The target is the HIT-like protein HinT.

Target sequence: MAGEPRSDCLFCKIVSGEVPATVVRESETTLAFRDINPQAPVHVLVIPKAHHADAAALAAAAPEAAADVLREAGAVAEQEKTDGTGYRIVFNTGAGAGQTVFHAHAHVLGGRGLEWPPG

Starting binder sequence: SPFLDKIFRIMEEMAGGRLSPFYPRLKAQIRRMRRRLPKLKKPNFGYRALLFFDESRHASEAEFERLLRKYERVFLAQAARQ

All structures and outcomes here are computed predictions, not measurements, and real binding may differ.

## Candidate 1: Y47->L

Y47->L, in the binder's third helix, is predicted to boost binding greatly. The tyrosine lies against target L10, I14, F33 and I36, while the leucine keeps I36 and trades the others for A21. A compact aliphatic side chain suits this nonpolar patch, though the contacts alone do not explain so large a gain. This variant becomes the parent sequence.

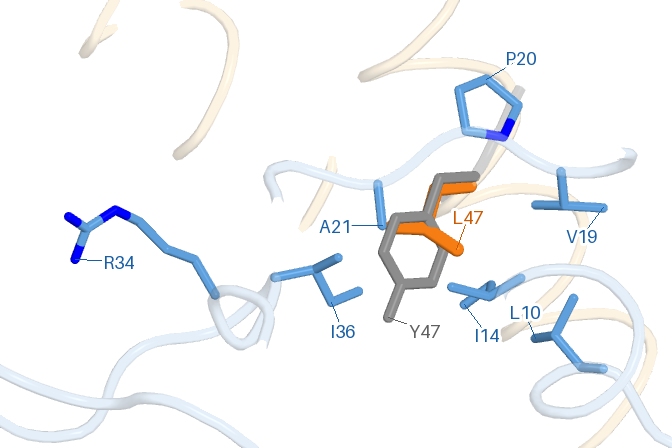
Binder Y47->L, with the old side chain in gray, the new one in orange and target residues, including L10, I14, A21 and I36, in blue. In every panel, a dashed line is a polar contact in that particular model; the description keeps to bonds found in a majority of the models.

## Candidate 2: E13->D

E13->D, in the binder's first helix, is expected to hurt badly. The glutamate forms a salt bridge with target K13, close to the like charge of target E18. With aspartate, the binder cannot be placed reliably, perhaps because the shorter side chain reaches the lysine less easily. E13 stays.

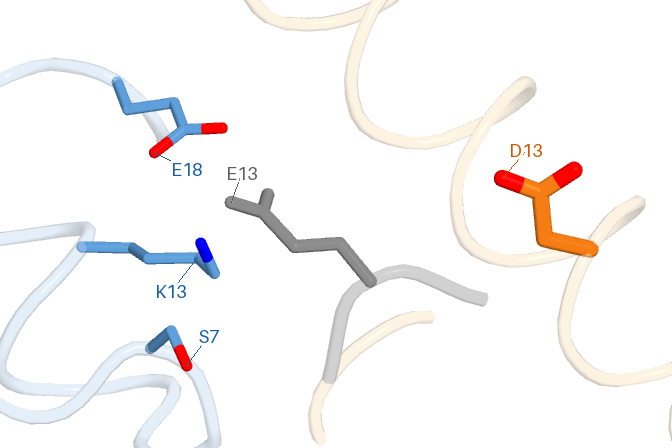
Binder E13->D, laid onto the parent's pose near target S7, K13 and E18.

## Candidate 3: M14->K

The first-helix mutation M14->K comes out far behind in the prediction and is dropped. Methionine rests against target D8, L10 and K13, whereas the lysine variant has no dependable bound arrangement. A positive charge may be unwelcome beside the target's nonpolar L10 and positive K13, even with D8 nearby.

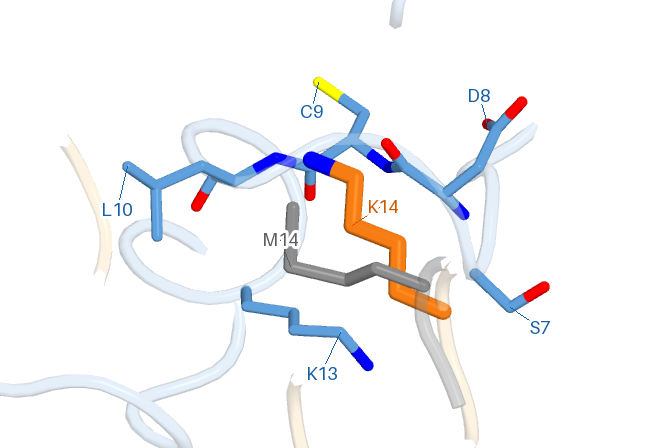
Binder M14->K, overlaid on the parent's pose beside target D8, L10 and K13.

## Candidate 4: M14->N

With M14->N, the binder is predicted to bind much more weakly, and its position on the target is uncertain. Asparagine is neutral, so charge alone cannot explain both results at this site. The likelier common cause is the loss of methionine's nonpolar contact with target L10 and its neighbors. The parent sequence keeps M14.

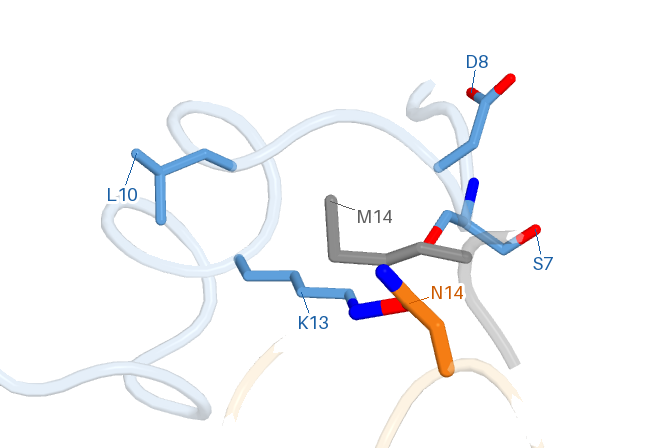
Binder M14->N with target S7, D8, L10 and K13.

## Candidate 5: L47->V

L47->V is predicted to be damaging. Leucine touches both A21 and I36 on the target, but valine retains only I36. Valine is shorter and branches closer to the backbone, so it probably lacks the reach to span this patch. L47 is retained.

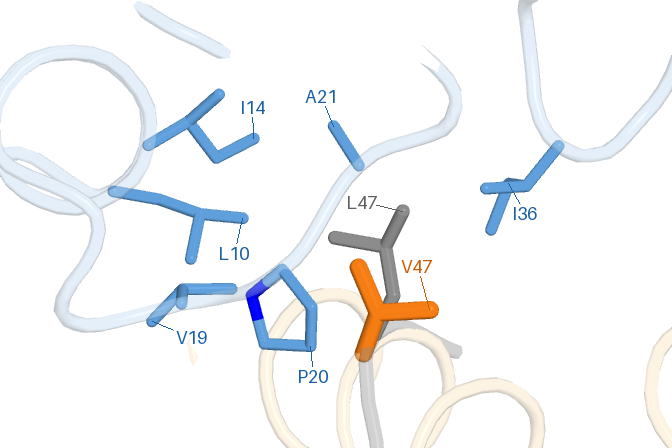
Binder L47->V among target residues including V19, A21 and I36.

## Candidate 6: L47->F, L51->V, R57->Y

Together, L47->F, L51->V and R57->Y are expected to hurt severely, and none is kept. In the parent sequence, these third-helix residues meet target A21 and I36 (L47), L10 and I36 (L51), and the backbone of D8 (R57). The variant has no trustworthy placement, and the loss cannot be assigned to any one mutation.

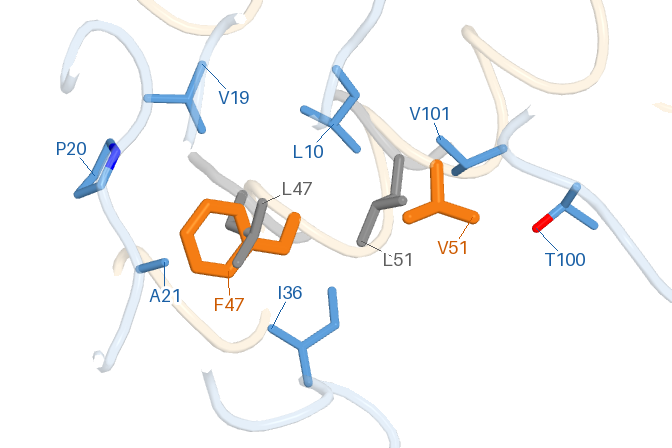
Binder L47->F and L51->V near target L10, A21, I36 and V101.

## Candidate 7: G46->A

G46->A is predicted to be tolerated, leaving binding about the same. Neither residue makes a lasting contact with the target from this spot in the third helix. Alanine generally favors a helix more than glycine does, but no benefit shows here, and G46 remains.

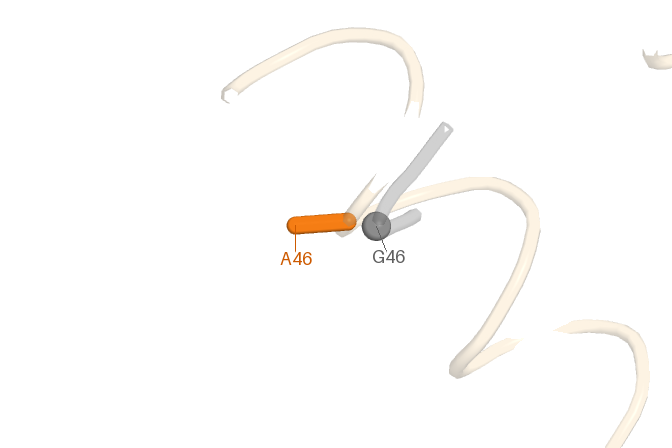
Binder G46->A, with no target residue close enough to be drawn.

## Candidate 8: I10->H

In the first helix, I10->H is predicted to diminish binding. Isoleucine leans on target K13, and histidine makes a hydrogen bond to that residue instead. Lysine has a long hydrocarbon stem, and covering it may be worth more than the new polar bond. The mutation is not adopted.

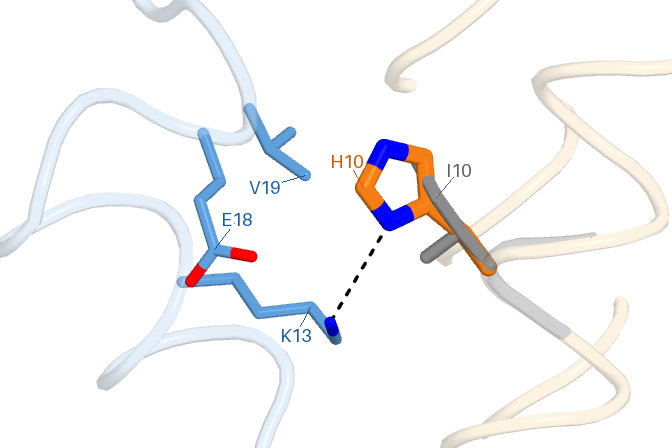
Binder I10->H beside target K13, E18 and V19.

## Candidate 9: L51->M

L51->M, in the third helix, is expected to help. Both side chains contact target L10 and I36, so no new partner accounts for the gain. The flexible, unbranched methionine may simply fit between them more comfortably in this setting. The parent sequence now carries L47 and M51.

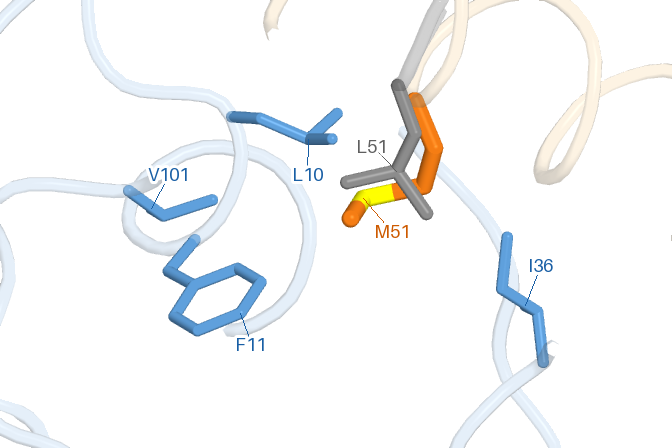
Binder L51->M with target L10, F11, I36 and V101.

## Candidate 10: I10->N, E13->H, M14->D

The combination of I10->N, E13->H and M14->D comes out far behind in the prediction and is discarded. All three original residues engage target K13, E13 through a salt bridge and the others through packing, and the variant cannot be docked with confidence. Losing both nonpolar surface and the charge pair is a plausible cause, though the individual effects are not separated.

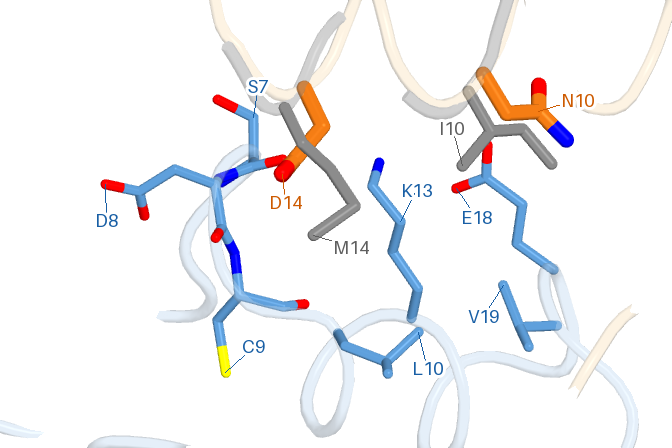
Binder I10->N and M14->D, laid onto the parent's pose near target D8, L10, K13 and E18.

## Candidate 11: R48->F

With R48->F in its third helix, the binder is predicted to bind more weakly. Arginine and phenylalanine both sit against target I36, but neighboring contacts shift. Binder N44 gains target I36, binder L47 exchanges target A21 for L10, and binder M51 loses L10. The rigid ring may nudge the helix into a poorer fit, and the parent sequence keeps R48.

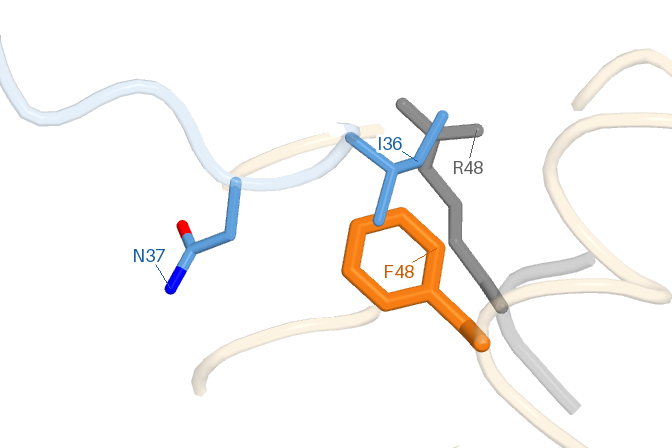
Binder R48->F next to target I36 and N37.

## Candidate 12: D54->N

D54->N comes out about level in the prediction. From the third helix, aspartate only grazes target D8, L10, T100 and V101. Asparagine forms a hydrogen bond to the backbone of T100, and binder M51 picks up target V101. Added contacts need not bring a net gain, since a polar group must give up water to make them. D54 stays.

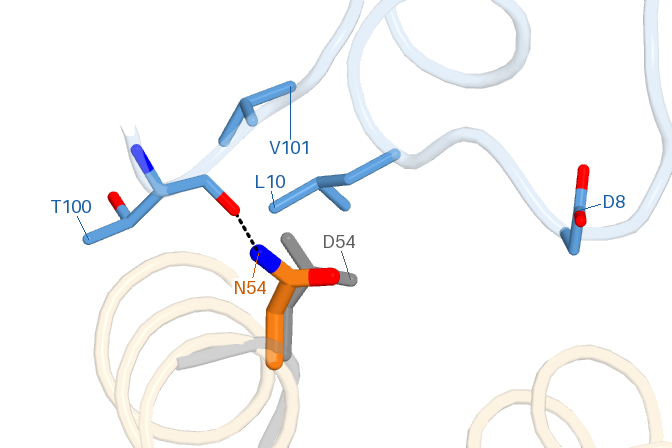
Binder D54->N among target D8, L10, T100 and V101.

## Candidate 13: E13->A, L47->V, R57->H

E13->A, L47->V and R57->H are jointly predicted to be very damaging, and the bound position becomes uncertain. The mutations remove the salt bridge to target K13, shorten the side chain that reaches target A21 and replace the arginine bonded to the backbone of target D8. L47->V is unfavorable alone in candidate 5, but its share here is unknown. None carries forward.

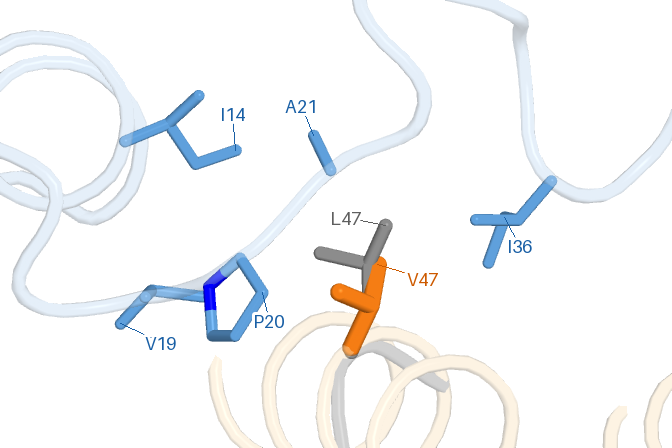
Binder L47->V, overlaid on the parent's pose near target I14, A21 and I36.

## Candidate 14: L47->Y, R48->I, M51->L

With L47->Y, R48->I and M51->L, the binder is predicted to bind more tightly, and it becomes the parent sequence. Tyrosine keeps leucine's contacts with target A21 and I36 and adds I14 and F33. Isoleucine takes arginine's place against I36, while L51 holds target L10 but gives up I36. Binder N44 and Q78 also close in on I36.

Positions 47 and 51 are now back to their starting residues. A compact nonpolar residue at 48 may let the surrounding side chains gather around target I36, although this comparison alone does not separate the three mutations.

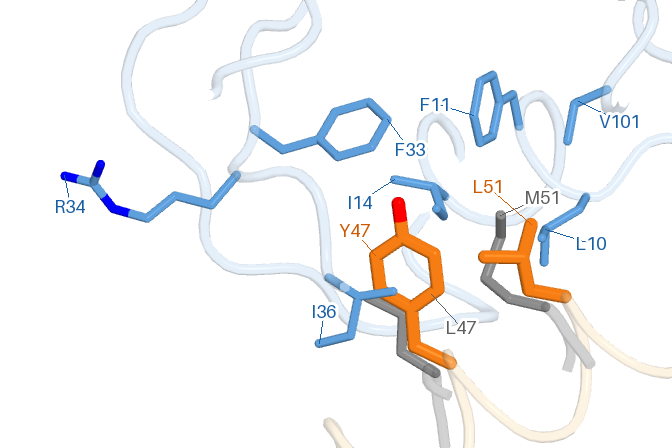
Binder L47->Y and M51->L with target residues including L10, I14, F33 and I36.

## Candidate 15: I10->A

I10->A is expected to hurt. Isoleucine lies against target K13, whereas alanine only brushes K13 and E18. Taken with the histidine result, this suggests that the position needs a sizable nonpolar side chain. I10 is kept.

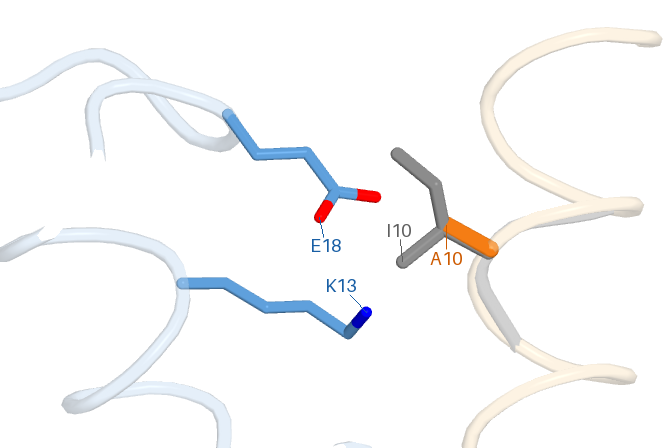
Binder I10->A near target K13 and E18.

## Candidate 16: L51->M

In the current parent sequence, L51->M leaves predicted binding essentially unchanged and is not adopted. Methionine keeps leucine's contact with target L10 and adds V101. The same mutation is predicted to be advantageous in candidate 9, so its value appears to depend on binder residues 47 and 48.

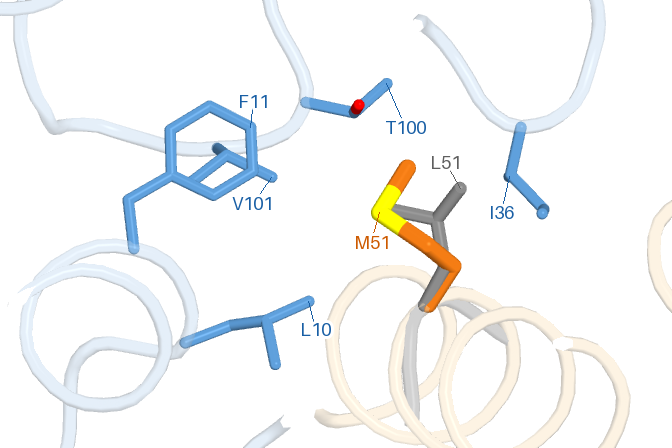
Binder L51->M beside target L10, I36, T100 and V101.

## Candidate 17: I10->A, Y47->V, R57->K

Combining I10->A, Y47->V and R57->K is predicted to diminish binding sharply. Alanine loses the contact with target K13, and valine keeps target I36 while losing I14, A21 and F33. At position 57, arginine and lysine both just skim target D8. The lost packing at 10 and 47 is the likeliest cause, in line with the single mutations at those sites, and the parent sequence stands.

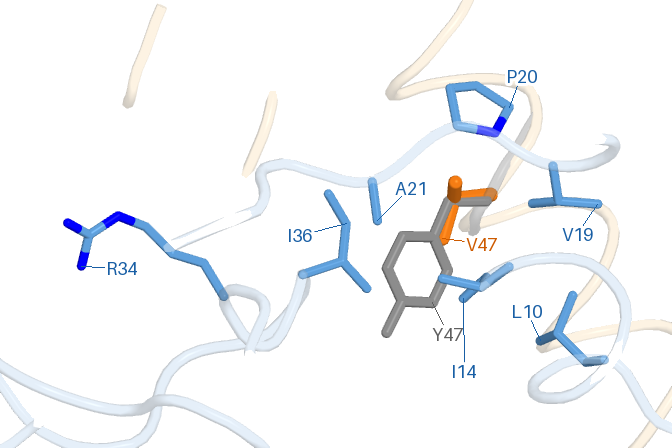
Binder Y47->V among target residues including I14, A21 and I36.

## The best design

Candidate 14 is the best of the series in the prediction: SPFLDKIFRIMEEMAGGRLSPFYPRLKAQIRRMRRRLPKLKKPNFGYIALLFFDESRHASEAEFERLLRKYERVFLAQAARQ

Its interface is modelled with confidence, and it comes out far ahead of the starting binder. The two differ only by R48->I, so that comparison isolates the mutation. The starting arginine's hydrogen bond to the backbone of target I36 is gone, and binder N44 and Q78 now touch I36. In the fourth helix, binder V74 meets target N37, and binder R81 trades its hydrogen bond to the I36 backbone for contact with target P38.

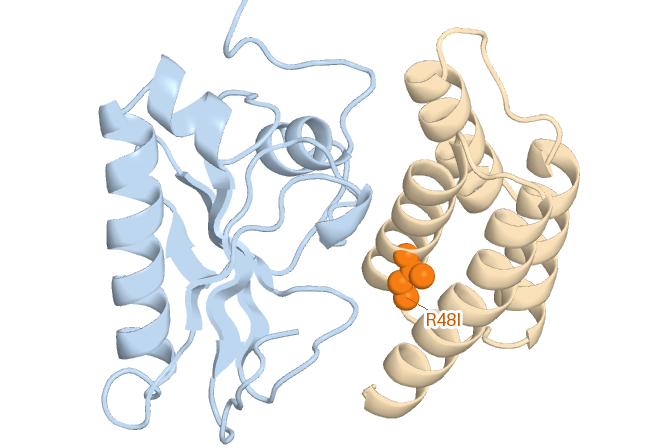
The final complex, with the target in pale blue, the binder in pale orange and the side chain that differs from the start as orange spheres.

## What HinT wants from a binder

The predictions favor a nonpolar face on the binder's third helix, covering target L10, I14, V19, A21, F33 and I36. At binder position 48 they prefer isoleucine to arginine, while phenylalanine falls behind arginine in the setting tried. Position 47 seems to need reach: leucine leads tyrosine alongside R48, tyrosine serves well alongside I48, and valine falls short. Position 51 accepts leucine or methionine. Binder P43, L50 and E55 also touch the target but are never varied.

On the first helix, the predictions favor surrounding target K13 with a sizable aliphatic residue at 10, glutamate at 13 and methionine at 14. They argue against histidine or alanine at 10, a shorter acid at 13, and polar or charged residues at 14. New hydrogen bonds from positions 10 and 54 bring no predicted gain, so well-fitted nonpolar packing and the salt bridge to K13 appear to be the features to preserve.